The target is a DUF4258 domain-containing protein from Exiguobacterium, possibly a single domain of it. Its site runs along a helix with both hydrophobic and basic side chains and continues onto nearby loops and strands. The binder is a 77-residue minibinder that lays two helices across this surface.

Target sequence: MKQSTIINRRKSALKRRISLINLTNDINFKRCIATNHAIVRFIERINPQACRITADHAIQHAFKNAEYVGRHVNEAGEPSRVYRNGALIMRLALHENVVITVFAK

Starting binder: MSEEEFKERLEDFKPALESLRNRVQNRLKKEFDKAAAKALKDLSDENLKRFNEAFDEFMRMFKFFQETLAIIERLLQ

Predicted starting complex, target first:
């Protein structure tokens, strides 16, 4: 067997394992839906220069690596989940990854 | 501790554990990508060994968190 064929087979095996890691890594990557309200609040409170598409993408990007802070109970007694990424605070629905609103820390 | 208090604490623990999982998974992905880049550039036995070690560690920890979170989900039902 030629040396170049052995090298190519080894590279192909590496690439298959790299592909598997990339697919597996995506399984747990956090995804969310930003409500219209959250987008409006992002523009009001975080970046007044953002358009709606930019605000939506910024919220989704921030949530990917956000850390769980705890629960928040509003004045009506409704619980929510709170996440943080840097100065951005995101309040989510209790049972779905839906960003209801955002705040600046 | 009542069953209700236990479940409430598990509900708080689950997203904290998910955050920890994501931090560990992100770290192991970065280490894997470094080892993969080296192995693709130079197929030495050392680089292949380090690549396989990084692959195995990522998969082991991924499975650990998957199984742990599945247990927590079952306890919450």
């Amino acid at each position: 067997m030629k040396q170049s064929t052995i090298i190519n087979r080894r590279k192909s095996a590496l690439k298959r394992r790299i592909s598997l890691i990339n697919l597996t890594n995506d399984i747990n990557f956090k995804r969310c839906i930003a409500t219209n309200h959250a987008i409006v609040r992002f523009i009001e409170r975080i970046n007044p220069q953002a358009c709606r598409i930019t605000a939506d993408h910024a919220i989704q990007h921030a949530f990917k690596n956000a850390e769980y802070v705890g629960r928040h109970v509003n004045e009506a007694g409704e619980p929510s989940r709170v996440y943080r990424n840097g100065a951005l605070i995101m309040r989510l629905a209790l049972h779905e990854n839906v960003v209801i609103t955002v705040f600046a820390k | 501790m009542s069953e209700e208090e236990f479940k409430e604490r598990l509900e708080d623990f689950k997203p904290a554990l998910e955050s920890l999982r994501n931090r560990v998974q992100n770290r192991l992905k970065k280490e894997f990508d470094k080892a993969a880049a080296k192995a693709l550039k130079d197929l030495s036995d050392e680089n292949l060994k380090r690549f396989n070690e990084a692959f195995d560690e990522f998969m082991r920890m991924f499975k650990f968190f998957q199984e742990t979170l599945a247990i927590i989900e079952r306890l919450l039902q």

All structures and outcomes here are computed, not measured, with each effect judged by comparing predicted interfaces. Every variant is made from the template, the best design so far, and compared with it.

## Position 15

Would swapping the starting design for the P15→N variant improve predicted binding? Yes, an improvement. Both residues lie against target Y68, but asparagine restores a backbone NH to the binder's first helix, which may let it settle better. Binder D12 now reaches Y68 too, although binder R23 loses its salt bridge to target E67. This variant becomes the template.

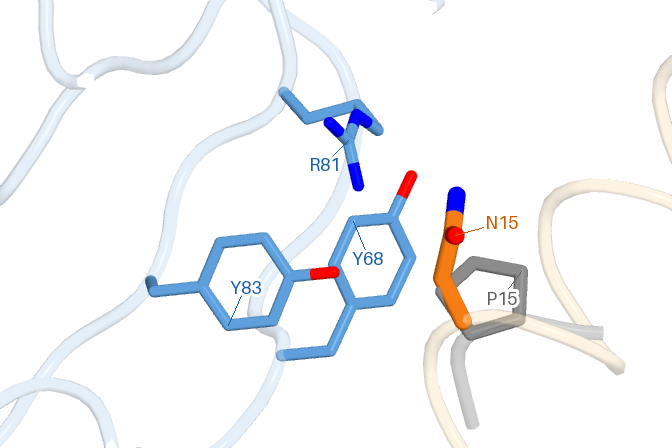
P15→N near target Y68, R81 and Y83, with the old side chain in gray, the new one in orange and target residues in blue. Throughout, dashed lines are the polar contacts of just the one model drawn; the text goes by what most predictions agree on, which may be fewer bonds.

## Positions 8 and 51

Weaker or stronger: the binder with E8→Q and F51→V? Weaker, in the prediction. Glutamine still touches target R71, though without a complementary charge. In the second helix, F51 spans target L14, R17 and I18, whereas valine reaches only L14. Lost hydrophobic coverage is a plausible cause, but the two changes cannot be separated. Neither is kept.

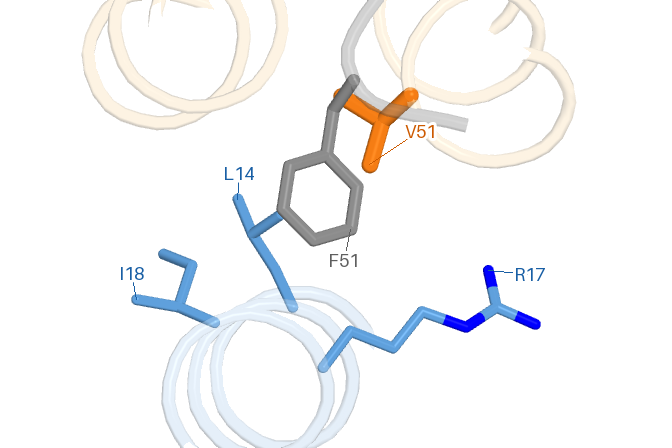
F51→V beside target L14, R17 and I18.

## Positions 11 and 25

Is predicted binding lower or higher after E11→Y and Q25→N? Lower. Tyrosine trades a salt bridge with target R71 for packing and hydrogen bonds at target L94 and H95. Binder Q25 hydrogen-bonds to target N25 and N28, but the shorter asparagine keeps only a bond to N25. Either loss could be responsible, and the template stands.

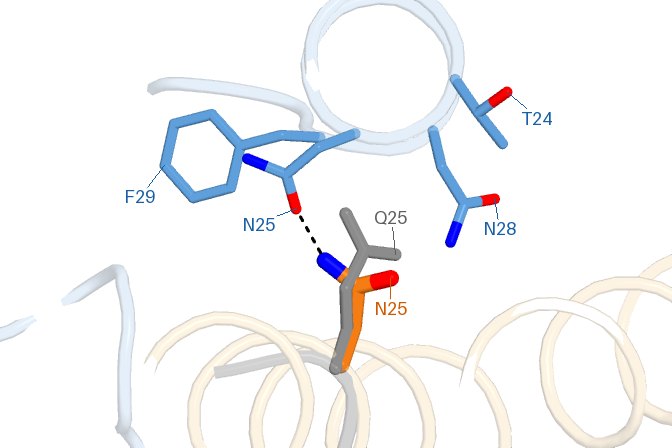
Q25→N near target T24, N25, N28 and F29.

## Position 16

Is modelled binding impaired by A16→Q? No, it is preserved. Alanine only grazes target Y68, while glutamine rests against it. However, binder E11 and D12 lose their salt bridges to target R71, and binder R23 regains its bridge to target E67. The gains and losses may cancel, and alanine stays.

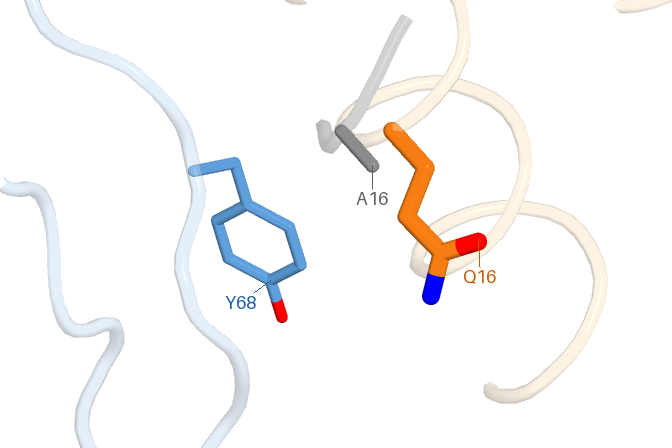
A16→Q next to target Y68.

## Position 22

Is the N22→I variant a predicted improvement over the template? No, it is a step backward. The first-helix side chain shifts its contact from target F29 to K30, and binder Q25 loses a hydrogen bond to target N28. Isoleucine cannot hydrogen-bond through its side chain, which may suit this largely polar patch poorly. The change is dropped.

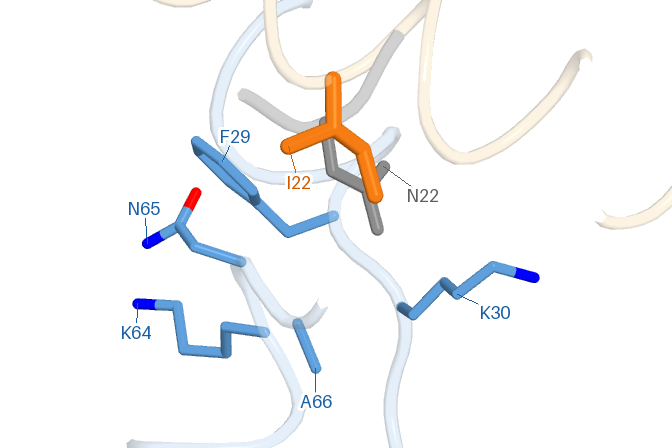
N22→I among target F29, K30, K64, N65 and A66.

## Position 55

Is F55→L harmful or helpful in the model? Neither, apparently. F55, in the second helix, covers target R17, L20 and I21. Leucine gives up L20 but keeps the others, so a smaller hydrophobic side chain seems adequate. The template retains phenylalanine.

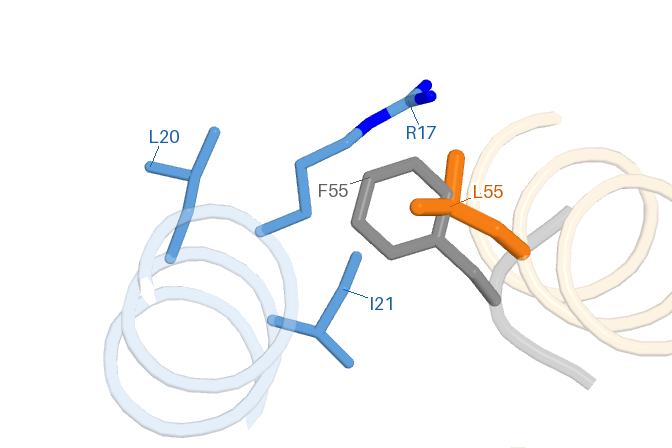
F55→L facing target R17, L20 and I21.

## Position 48

Would replacing the template with the L48→W variant improve predicted binding? Yes, it would. Near the start of the second helix, leucine contacts target R10 and L14, while tryptophan lies against R10 and A13. Farther away, binder N22 gains hydrogen bonds to target N65 and the backbone of target N28, so the benefit may partly reflect how the whole binder sits. W48 is carried forward.

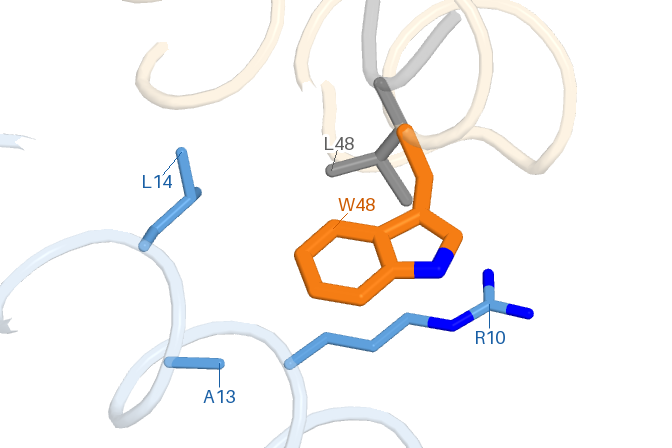
L48→W beside target R10, A13 and L14.

## Position 16 with W48 present

Weaker or stronger: the new template with A16→Q? The prediction is weaker. Glutamine again makes fuller contact with target Y68, and binder D12 again loses its salt bridge to target R71. This time binder S19 also loses a hydrogen bond to the backbone of target A66, with no gains elsewhere. A change tolerated in one template can be costly in another, and this one is discarded.

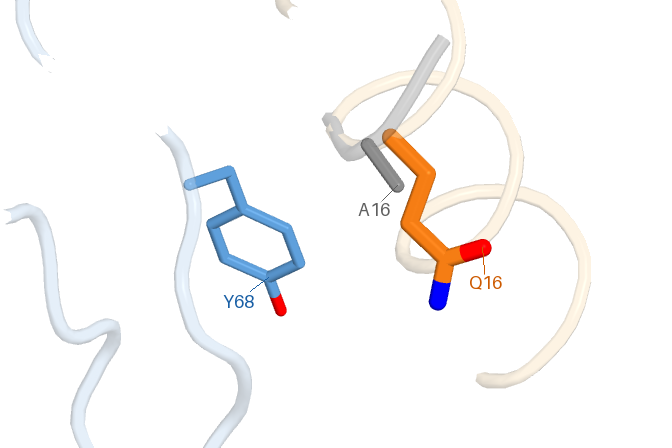
A16→Q against target Y68.

## Asparagine at 48

Is computed binding lower or higher after W48→N? Much lower. Asparagine keeps contact with target R10 but not A13. Binder N22 loses its hydrogen bonds to target N28 and N65, and binder R23 its salt bridge to target E67. The small local loss hardly explains so large a drop, so these distant shifts may matter. Tryptophan stays.

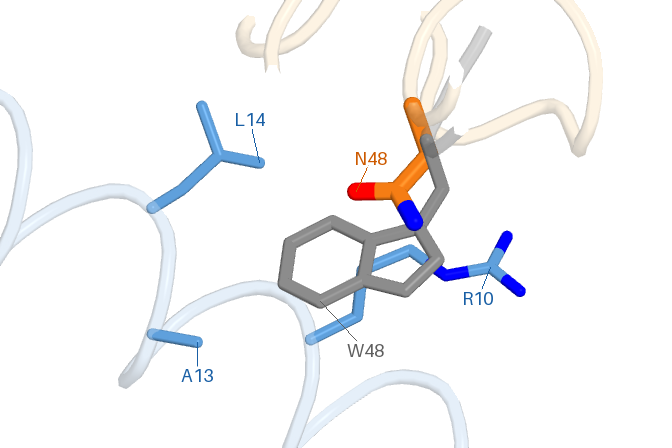
W48→N near target R10, A13 and L14.

## Position 19

Is predicted binding impaired by S19→H? Yes, severely. From the first helix, serine hydrogen-bonds to the backbone of target A66 and Y68. Histidine still touches target E67 but makes neither bond, and binder N22 loses bonds as well. The ring is probably too bulky for such a close approach to the target's main chain. Serine is retained.

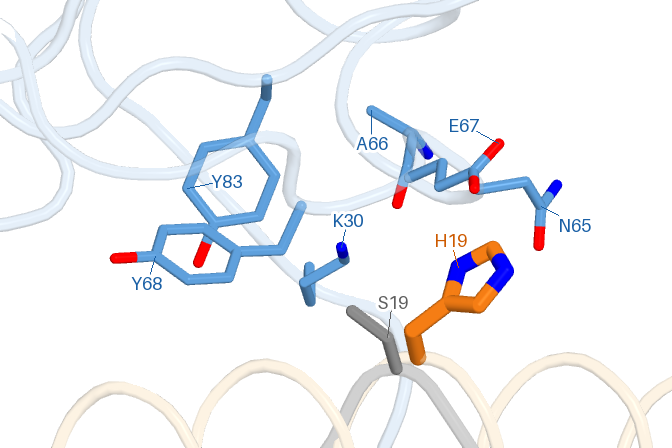
S19→H near target A66, E67, Y68 and Y83.

## Tyrosine at 55

Is the F55→Y variant expected to bind better than the template? No, it is a setback. Like leucine, tyrosine keeps target R17 and I21 and loses L20, so that loss alone is an unlikely explanation. Its hydroxyl may be unwelcome on this hydrophobic patch, and binder S19 and N22 also lose hydrogen bonds to the target backbone. The template is unchanged.

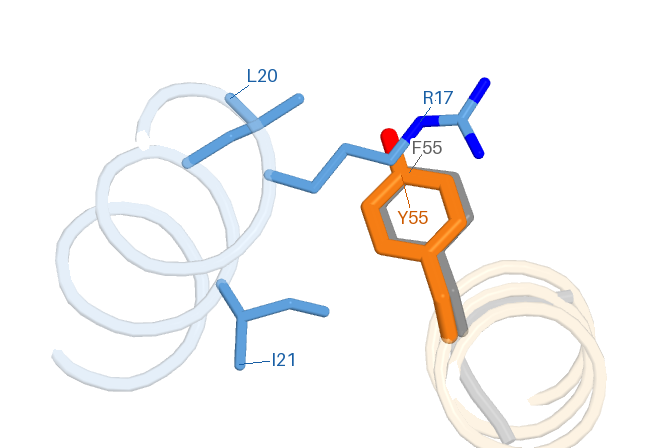
F55→Y facing target R17, L20 and I21.

## Lysine at 16

Is A16→K harmful or helpful to predicted binding? Very harmful, apparently. Lysine leans on target Y68, while the binder's D12 salt bridge to target R71 and S19 bond to target A66 disappear. Long side chains here seem to displace their neighbours' contacts, and a positive charge near R71 may add to the cost. Alanine remains.

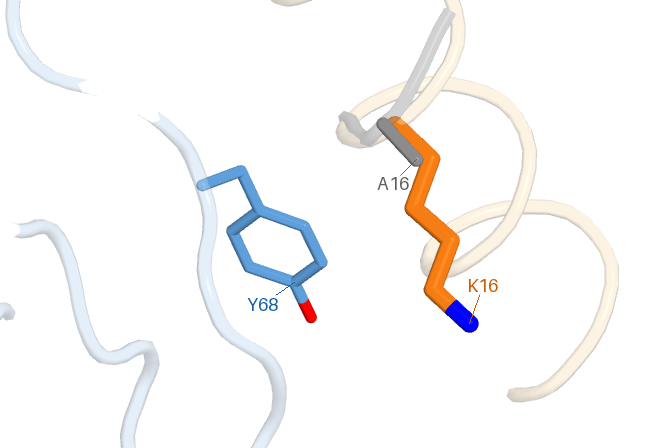
A16→K next to target Y68.

## Positions 15 and 62

Would swapping the template for the variant with N15→F and F62→S improve predicted binding? Yes, an improvement. Phenylalanine at 15 gives up a hydrogen bond to target Y83 but contacts both Y68 and R81, good partners for an aromatic ring. In the second helix, serine replaces packing against target T24, I27 and N28 with a hydrogen bond to N28. Binder E8 also gains a salt bridge to target R71. Neither change can be credited alone, and both enter the template.

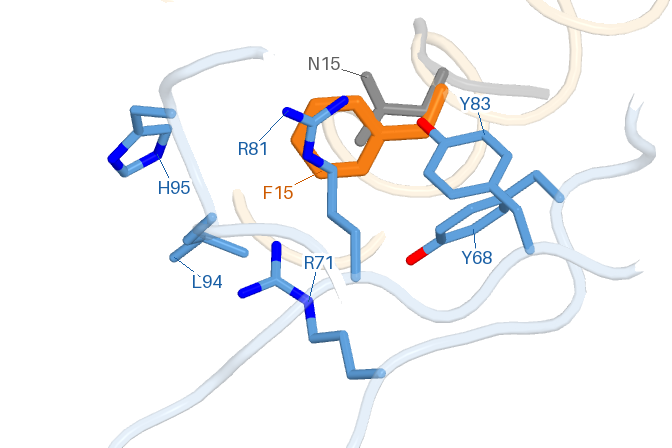
N15→F near target Y68, R71, R81 and Y83.

## Aspartate at 48

Weaker or stronger: the binder with W48→D? Neither, by prediction. Tryptophan now covers target R10, A13 and L14, while aspartate merely brushes L14. Binder L40 gains contact with target K15, and the backbone of binder L43 bonds to R10. These gains, or a negative charge near a basic helix, may compensate. The template also differs from the one that received asparagine, so bulk is not always needed here. W48 is kept.

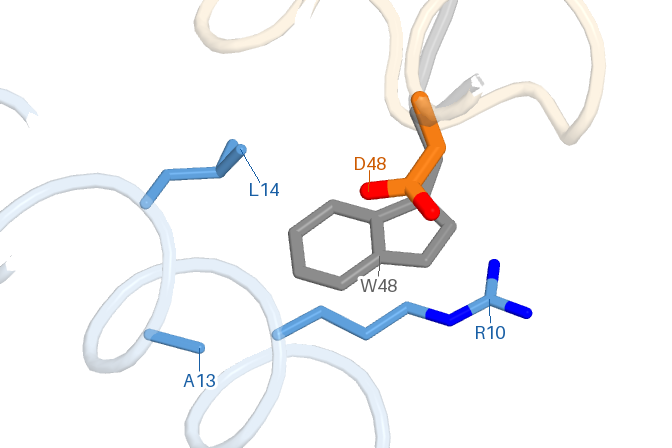
W48→D beside target R10, A13 and L14.

## Positions 40 and 45

Is modelled binding lower or higher after L40→A and D45→E? Neither; it is essentially the same. Alanine, late in the first helix, loses leucine's contact with target I18 and scarcely reaches L14. Glutamate preserves aspartate's salt bridge to target R10. Nearby packing thins a little, suggesting this end has some slack, but the pair is not adopted.

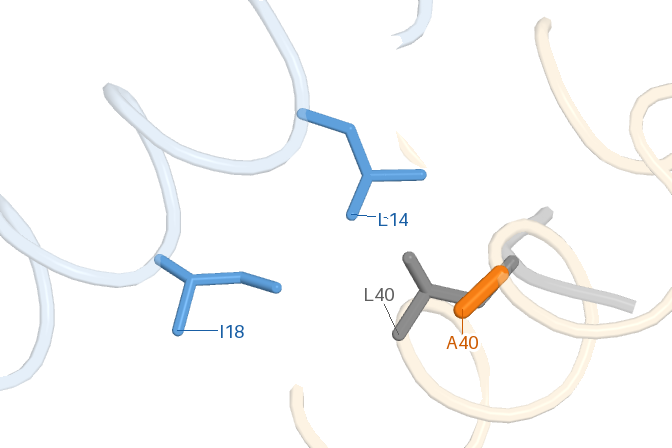
L40→A near target L14 and I18.

## Position 26

Is predicted binding impaired by N26→P? Yes, greatly. Binder N26 nestles against target K64 and N65, hydrogen-bonding to both, in K64's case through the backbone. Proline loses all this and touches target F29 instead. It may also distort the first helix, although binder Q25 gains a bond to target N25. The change is rejected.

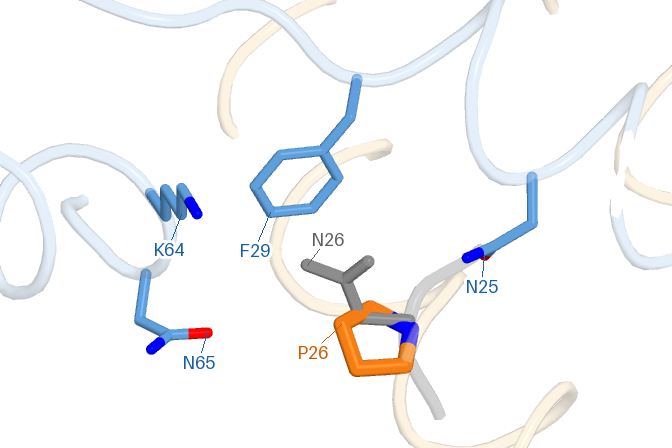
N26→P among target N25, F29, K64 and N65.

## What the predictions favor

The best design overall carries P15→F, L48→W and F62→S. It is predicted to bind far better than the start, with a confidently modelled interface.

Final binder: MSEEEFKERLEDFKFALESLRNRVQNRLKKEFDKAAAKALKDLSDENWKRFNEAFDEFMRMSKFFQETLAIIERLLQ

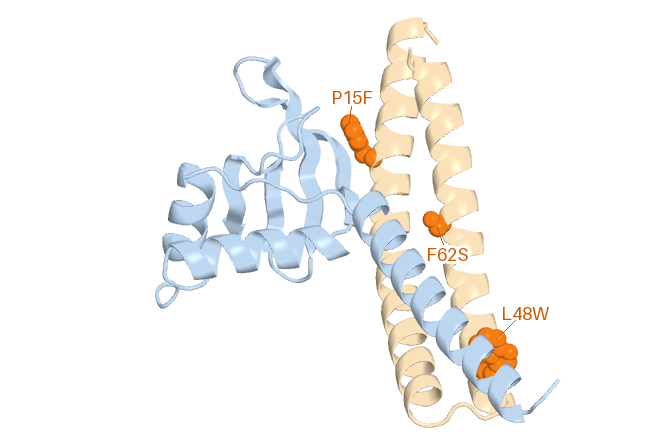
The final complex, with the target in pale blue, the binder in pale orange and side chains that differ from the start as orange spheres.

Along the target helix, the predictions favor hydrophobic cover for L14, I18, L20 and I21, supplied by binder F32, F51, F55, F58 and M59. Position 55 accepts phenylalanine or leucine but fares worse with tyrosine. Near target R10, they favor tryptophan at 48 over leucine or asparagine, though aspartate matches it in the one template tested.

Across the strands, the favored design sets acidic binder residues 8, 11 and 12 around target R71, and phenylalanine at 15 against target Y68 and R81, a choice tested only alongside serine at 62. Binder position 16 does best kept small, while S19, N22 and N26 appear to need compact polar side chains that can hydrogen-bond to the target.

The predictions argue against long or positive side chains at 16, bulk at 19, a hydrophobic replacement at 22 and proline at 26. Above all, they disfavor buying a new contact at the expense of the surrounding salt bridges and backbone hydrogen bonds.